Interviewer: The target is a DUF1573 domain-containing protein from Flavobacteriales: MKKFLTFVFLAFFGVMAYAQDAQITFKAEEIDYGTIKQGADGVRIFEFTNTGKAPLVIANAYSSCGCTVPTWTNQPIAPGAKGKIEVRYDTNRVGPISKTITVQSNAKDAPTKTLRIRGTIVQ

The starting nanobody, numbered sequentially along its chain, is: EVQLVESGGGLVQAGGSLRLFCAASGFTISSYYMAWLRQAPGKRREWVALISPGGTTIYADSVKDRFTISRDNAKNTVSLQMNSLKPEDTAIYFCARLAALRFDLWGQGTQVTVSS

Structure prediction before any mutation:
Amino acid sequence: MKKFLTFVFLAFFGVMAYAQDAQITFKAEEIDYGTIKQGADGVRIFEFTNTGKAPLVIANAYSSCGCTVPTWTNQPIAPGAKGKIEVRYDTNRVGPISKTITVQSNAKDAPTKTLRIRGTIVQ
Amino acid sequence: EVQLVESGGGLVQAGGSLRLFCAASGFTISSYYMAWLRQAPGKRREWVALISPGGTTIYADSVKDRFTISRDNAKNTVSLQMNSLKPEDTAIYFCARLAALRFDLWGQGTQVTVSS
């Protein structure tokens, strides 16, 4: 069966030390909004670099609630190039900010990366 | 019956051009990221070019502005136009599919030799 044989063939090559991998390195994995007023700008950016030798692809980014909406660079990121995860927090929600964003990618050592936002919204 | 078959390799003088082809069977290439990689003797396999399902292309710095990856969805093929070839471009060139965030399907490769 060619599909099975091809999978085994790729797995064999993927185990060899000569294969190049994508890697994702964030400038910061946590952003503090500080203390900001209700209705203030809720957009923050997690910048990353592809520190690997193969193209980096972001498959998904999500949070645990609708109050925190991530968007991401949906184009492949070449080795050495930068991309971003843009996060919009609903700043009409008075009180503490403590949320996580899960980023899924083809990065070899970090296929699932967790980012954090914190802060406080006051009236 | 899923496979990739490369063709178009050969011997070419420095400064010349060559076009590689990759024929896919058993799947639709437009649903996947498709890539060209290469391996020179004694070196690590390195990524060369990638095309997204939406048609976005990216290139390794060493080949940027000289190589062009393209896709023909009607023929279910990916190609690599290689211009201004240099001896350091000598390698076995592989076509690969990126699925489930890894290269899960490879061709057998085609040899490109650039003479000085």
């Amino acid at each position: 069966m060619k599909k099975f044989l091809t999978f085994v063939f790729l797995a064999f090559f993927g185990v060899m030390a000569y294969a190049q991998d994508a890697q994702i390195t964030f400038k910061a994995e946590e952003i503090d909004y500080g203390t900001i007023k209700q209705g203030a700008d809720g957009v923050r950016i997690f910048e990353f670099t592809n520190t690997g030798k193969a193209p980096l692809v972001i498959a998904n980014a999500y949070s645990s609630c609708g109050c925190t909406v991530p968007t991401w660079t949906n184009q492949p990121i070449a080795p050495g190039a930068k991309g971003k995860i843009e996060v919009r927090y609903d700043t009409n929600r008075v009180g503490p900010i403590s949320k996580t964003i899960t980023v899924q990618s083809n990065a070899k050592d970090a296929p699932t990366k967790t980012l954090r936002i914190r802060g406080t919204i006051v009236q | 019956e899923v496979q990739l078959v490369e063709s178009g390799g050969g011997l070419v003088q420095a400064g010349g051009s060559l076009r590689l082809f990759c024929a896919a069977s058993g799947f639709t290439i437009s649903s996947y990221y498709m890539a060209w990689l290469r391996q020179a003797p004694g070196k690590r396999r390195e990524w060369v070019a990638l095309i997204s399902p939406g048609g976005t292309t990216i290139y390794a710095d060493s080949v940027k502005d000289r190589f062009t990856i393209s896709r023909d969805n009607a023929k279910n093929t990916v190609s690599l136009q290689m211009n201004s070839l240099k001896p350091e471009d000598t390698a076995i060139y592989f076509c690969a599919r990126l699925a489930a965030l890894r290269f899960d399907l490879w061709g057998q490769g085609t040899q490109v030799t650039v003479s000085s």

Designer: Every structure and outcome here is computed from a model of the interface, not measured.

Interviewer: What happens with valine in place of the nanobody's Tyr33 and leucine in place of Asp104?

Designer: Tyr33 rests against the target's Val57 and Pro76, while Asp104 has no lasting contact. The pair is predicted to be deleterious, and no reliable binding arrangement emerges. Valine may be too short to replace the ring.

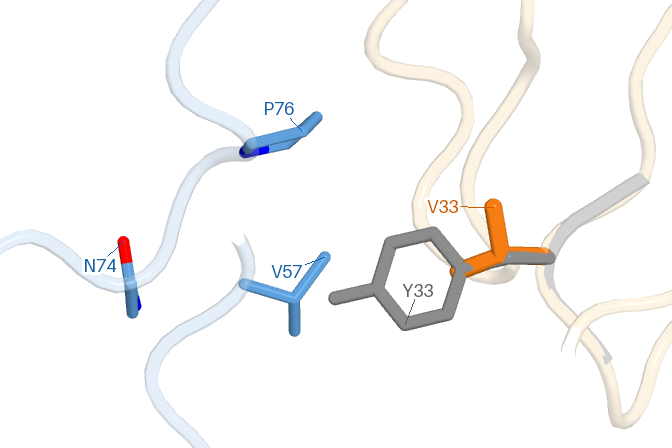
Valine in place of Tyr33 near target Val57, Asn74 and Pro76, with the old side chain gray, the new one orange and the target blue. These views use one predicted model apiece and draw its polar contacts as dashes; a bond that most other predictions lack is treated as absent in the text.

Interviewer: And phenylalanine in place of Ile58, with tryptophan in place of Tyr59?

Designer: Both are in CDR2. Ile58 lies against the target's Pro55, Pro76 and Ala78, and Tyr59 makes no consistent contact. The result is a predicted loss, with an uncertain placement. An aromatic ring may fit poorly between those prolines, though either mutation could be responsible.

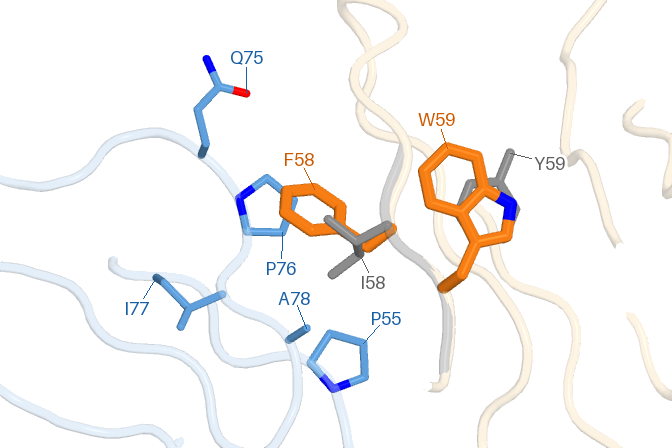
Phenylalanine in place of Ile58 and tryptophan in place of Tyr59, with target Pro55, Pro76 and Ala78.

Interviewer: What about valine in place of Tyr33, now with methionine in place of Asp104?

Designer: This again removes the ring that meets target Val57 and Pro76, along with an aspartate that has no regular partner. It is predicted to be deleterious, without a dependable pose. The shared valine is suspect, but both designs also lose the aspartate's charge.

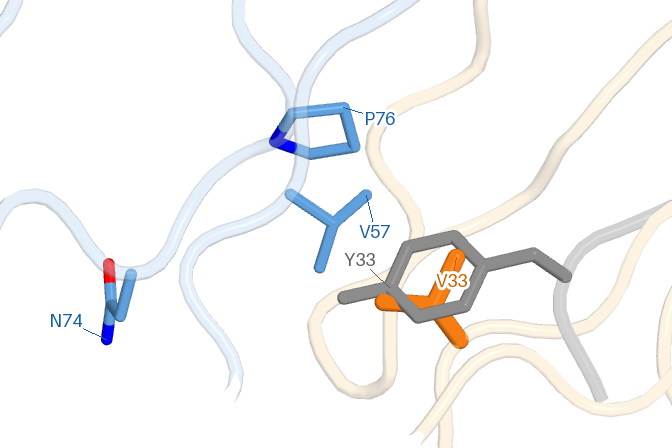
Valine in place of Tyr33, beside target Val57, Asn74 and Pro76.

Interviewer: How about isoleucine in place of Leu50 and glutamine in place of Leu98?

Designer: Leu50 contacts the target's Pro55 and Pro76, and Leu98, in CDR3, grazes its Val57 and Asn106. A loss is predicted, and the model cannot settle on a pose. A polar amide may suit Val57 poorly, though the reshaped side chain at 50 could also matter.

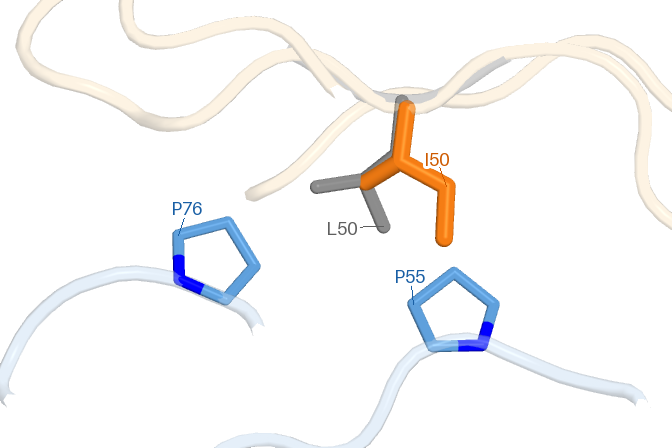
Isoleucine in place of Leu50, with target Pro55 and Pro76.

Interviewer: Suppose we put serine in place of Gly54 and phenylalanine in place of Leu98?

Designer: Gly54 has no stable contact, and Leu98 only just reaches target Val57 and Asn106. This is a predicted gain, and the design becomes the current lead. Phe98 packs against both residues, while Ser54 still has no partner. The pose shifts, and the nanobody's Tyr33 leaves Val57. The larger ring plausibly fills space that leucine leaves open, although its effect is not isolated.

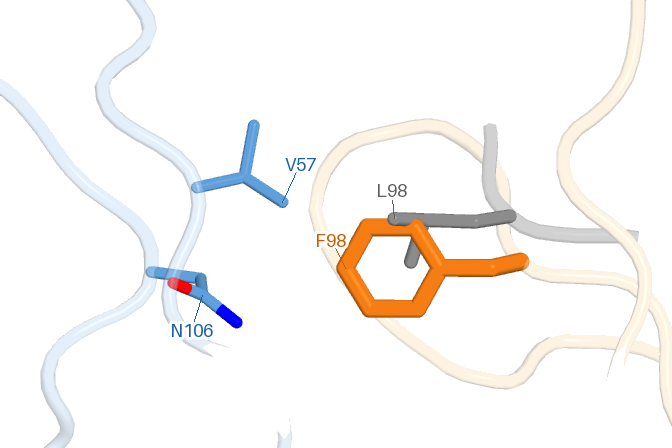
Phenylalanine in place of Leu98, with target Val57 and Asn106.

Interviewer: What does asparagine in place of Phe98 do, alongside leucine in place of Phe103?

Designer: Phe98 covers the target's Val57 and Asn106, whereas Phe103 has no persistent contact. The predicted loss is large, and no trustworthy pose remains. A short polar side chain probably cannot supply the ring's nonpolar surface.

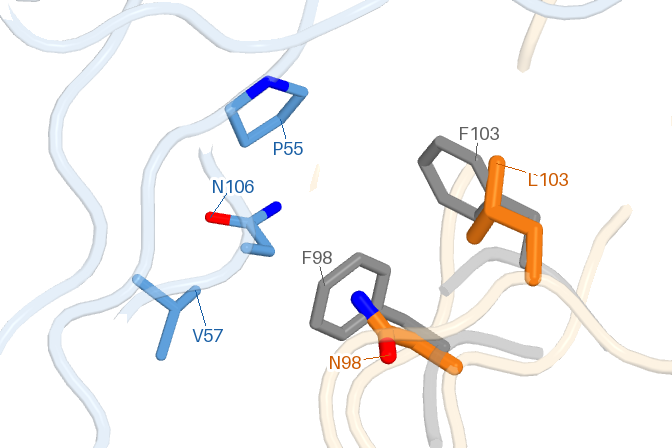
Asparagine in place of Phe98 and leucine in place of Phe103, with target Pro55, Val57 and Asn106.

Interviewer: And serine in place of Thr56, with valine in place of Leu101?

Designer: Thr56 brushes target Gln75, and Leu101 in CDR3 sits against target Val57, Ala59, Ser105 and Asn106. Together they are predicted to be deleterious. Ser56 keeps the light touch, but Val101 retains only Ser105 and Asn106. The shorter side chain seems unable to span the patch.

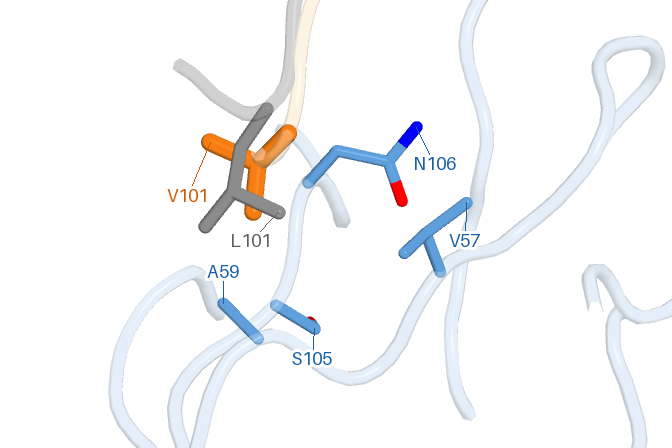
Valine in place of Leu101, with target Val57, Ala59, Ser105 and Asn106.

Interviewer: What comes of valine in place of Leu50 and tyrosine in place of Phe103?

Designer: Leu50 lies on the target's Pro55 and Pro76, and Phe103 has no regular partner. The combination is predicted to be beneficial, so it becomes the current lead. Val50 keeps both prolines, and Tyr103 meets target Tyr18. Elsewhere, the nanobody's Tyr33 regains Val57 as Leu101 loses it, Thr56 reaches Pro76, and framework Trp47 hydrogen-bonds to the backbone of target Lys53. A smaller residue at 50 may let the surfaces settle together, but the tyrosine could contribute too.

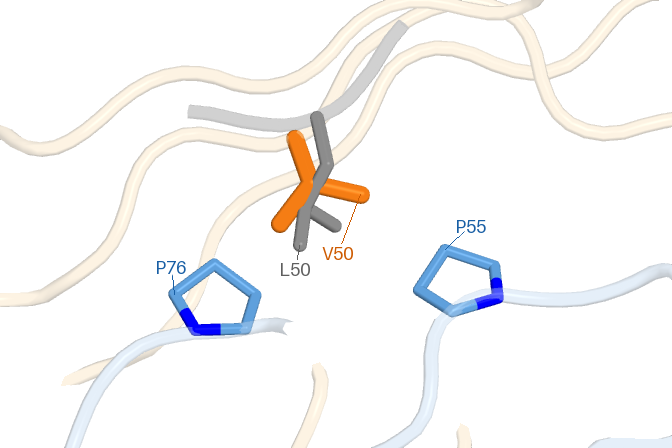
Valine in place of Leu50, with target Pro55 and Pro76.

Interviewer: What about tyrosine in place of Leu101 and proline in place of Tyr103?

Designer: Leu101 contacts target Ala59, Ser105 and Asn106, and Tyr103 leans on target Tyr18. These are predicted to be strongly deleterious, leaving the placement unresolved. Tyrosine may crowd leucine's site, and proline may distort CDR3.

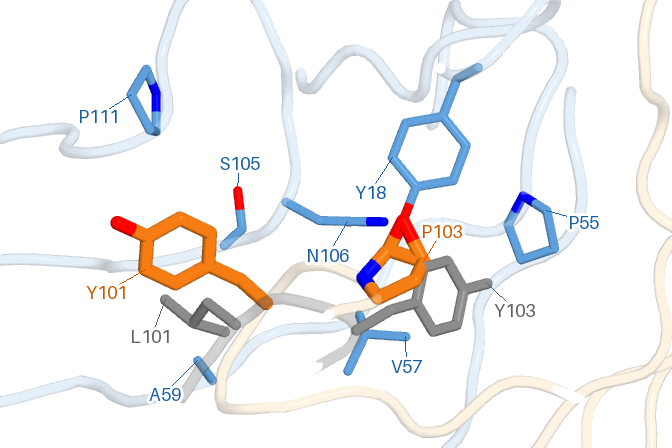
Tyrosine in place of Leu101 and proline in place of Tyr103, with target residues including Tyr18, Ala59, Ser105 and Asn106.

Interviewer: How does aspartate in place of Ser54 fare, with serine in place of Thr56?

Designer: Ser54 has no steady partner. In the current lead, Thr56 hydrogen-bonds to target Gln75 and packs against it and Pro76. The outcome is a predicted loss. Ser56 keeps only the packing on Gln75, which Asp54 grazes. The nanobody's Val50 loses Pro76, although its Tyr33 gains a hydrogen bond to the backbone of target Asn74. Threonine's methyl group may help seat its hydroxyl.

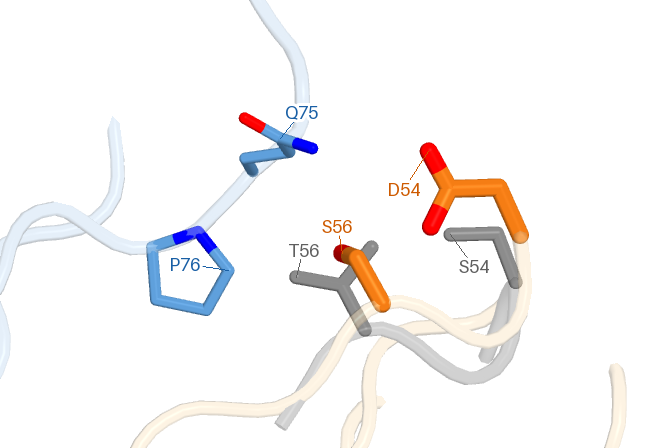
Serine in place of Thr56 and aspartate in place of Ser54, with target Gln75 and Pro76.

Interviewer: And tryptophan in place of Ile58, plus glutamine in place of Phe98?

Designer: Ile58 meets target Pro55, Pro76 and Ala78, and Phe98 meets target Val57 and Asn106. A large loss is predicted, with no credible pose. Two packing sites change at once, so excess bulk at 58, polarity at 98 or both could explain it.

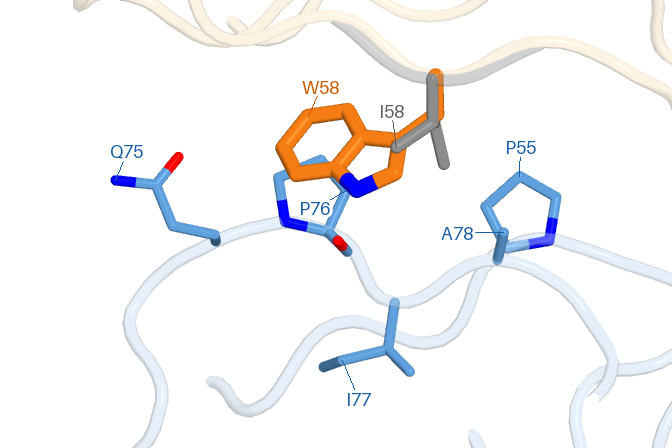
Tryptophan in place of Ile58, with target Pro55, Pro76 and Ala78.

Interviewer: What follows from tyrosine in place of Thr56 and valine in place of Phe98?

Designer: Thr56 touches target Gln75 and Pro76, hydrogen-bonding to the former, while Phe98 rests on target Val57 and Asn106. The pair is predicted to be strongly deleterious. Tyr56 keeps the packing but loses the hydrogen bond, Val98 has no lasting contact, and Val50 comes off Pro76. Being nonpolar appears insufficient at 98 without the reach.

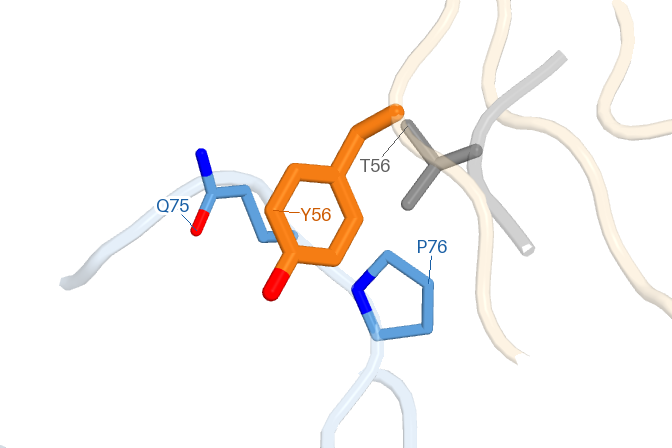
Tyrosine in place of Thr56, with target Gln75 and Pro76.

Interviewer: What about histidine in place of Tyr33 and asparagine in place of Ala100?

Designer: Tyr33, in CDR1, lies against target Val57 and Pro76, and Ala100 has no consistent contact. This brings a predicted gain, making it the current lead. His33 hydrogen-bonds to target Asn74 and packs against Gln75. Asn100 finds no partner, and Thr56 lets go of Pro76. A compact polar ring may suit those two amide-bearing residues, offering a hydrogen bond that valine's side chain cannot. An indirect effect of Asn100 remains possible.

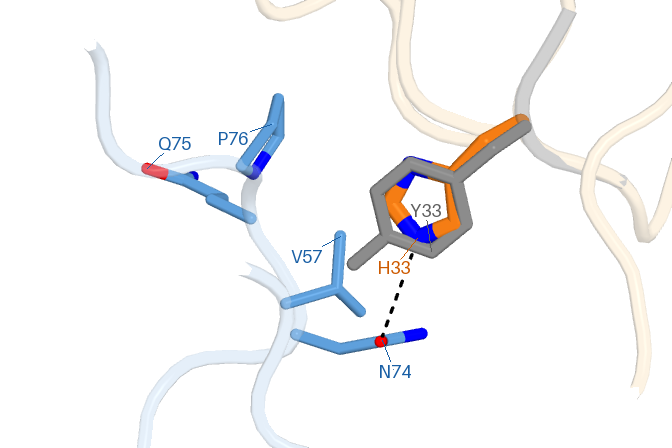
Histidine in place of Tyr33, with target Val57, Asn74, Gln75 and Pro76.

Interviewer: And methionine in place of Ile58, with isoleucine in place of Leu101?

Designer: Ile58 sits on target Pro55, Pro76 and Ala78, and Leu101 on target Ala59, Ser105 and Asn106. The predicted loss is large, and the pose becomes uncertain. Both replacements are nonpolar and similar in size to the originals, which suggests that shape matters at one site or both.

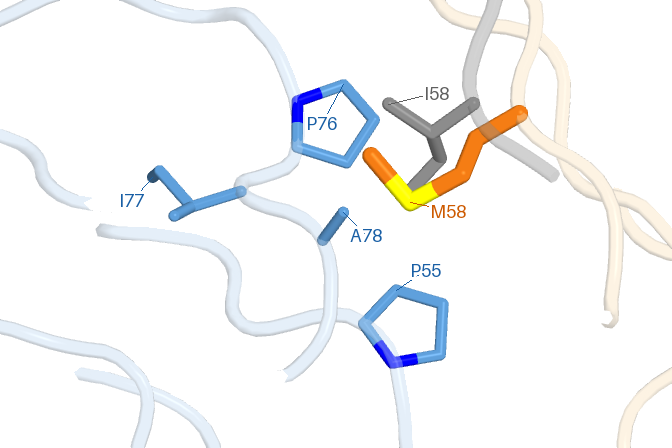
Methionine in place of Ile58, with target Pro55, Pro76 and Ala78.

Interviewer: What happens with serine in place of Phe98 and glycine in place of Leu101?

Designer: These CDR3 residues together cover the target's Val57, Ala59, Ser105 and Asn106. Replacing them is predicted to be strongly deleterious. The nanobody docks differently, with Ser98 hydrogen-bonding to target Asn74, and Gly101's backbone bonding to Asn74 and the backbone of target Trp72. Those bonds apparently cannot make up for the missing packing.

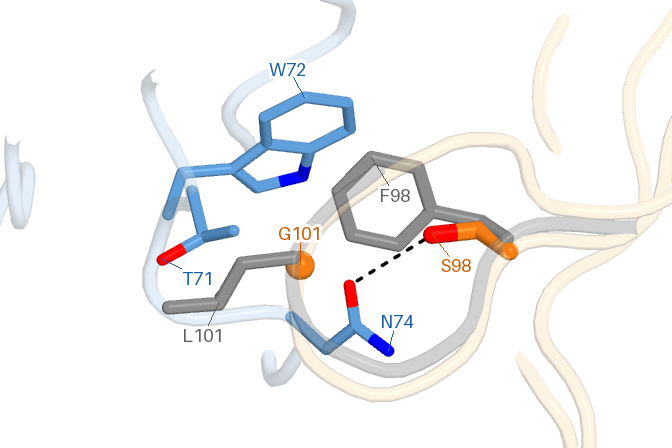
Glycine in place of Leu101 and serine in place of Phe98, with target Thr71, Trp72 and Asn74.

Interviewer: How about methionine in place of Ile58 with histidine in place of Leu101?

Designer: Ile58 contacts the target's Pro55, Pro76 and Ala78, and Leu101 its Ala59, Ser105 and Asn106. A large loss is predicted, with no reliable pose. Histidine may match leucine's site poorly, but flexible methionine at 58 could equally be the cause.

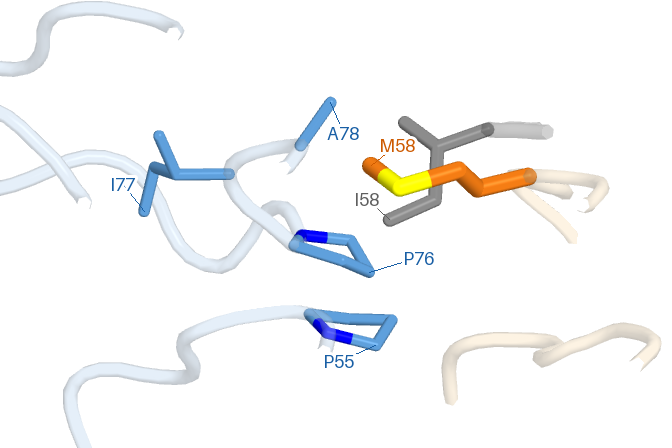
Methionine in place of Ile58, beside target Pro55, Pro76, Ile77 and Ala78.

Interviewer: Which design is best overall?

Designer: The one carrying His33, Val50, Ser54, Phe98, Asn100 and Tyr103. It shows a large predicted gain over the start, with a confidently modelled interface.

Its sequence is: EVQLVESGGGLVQAGGSLRLFCAASGFTISSYHMAWLRQAPGKRREWVAVISPSGTTIYADSVKDRFTISRDNAKNTVSLQMNSLKPEDTAIYFCARFANLRYDLWGQGTQVTVSS

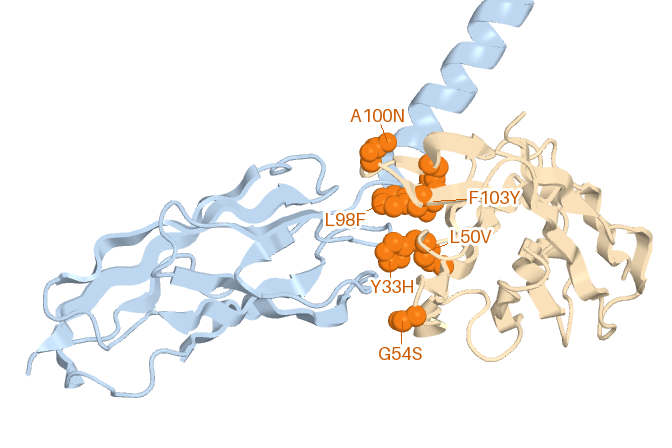
The whole final complex, with the target pale blue, the nanobody pale orange and side chains that differ from the start as orange spheres.

Interviewer: What does this target want from a binder?

Designer: The predictions favor well-fitted nonpolar side chains on two patches. On the target's proline-rich loops, the nanobody's Val50 and Ile58 cover Pro55 and Pro76, while Trp47 lies on Pro55 and Pro79 and hydrogen-bonds to the Lys53 backbone. On the other patch, the nanobody's Phe98 covers Val57 and Asn106, and its Leu101 fits against Ala59, Ser105 and Asn106.

Compact polar residues suit the target's Asn74 and Gln75, which hydrogen-bond to the nanobody's His33 and Thr56, respectively. Framework Arg44 adds packing on target Gln20. The nanobody's Ser54, Asn100 and Tyr103 are carried along without a clear contact in the final model.

The predictions argue against small or polar residues at 98, aromatics or methionine at 58, valine at 33, serine or tyrosine at 56, and every tested replacement for Leu101. Since all mutations come in pairs, these preferences are inferences, best supported where several different combinations agree.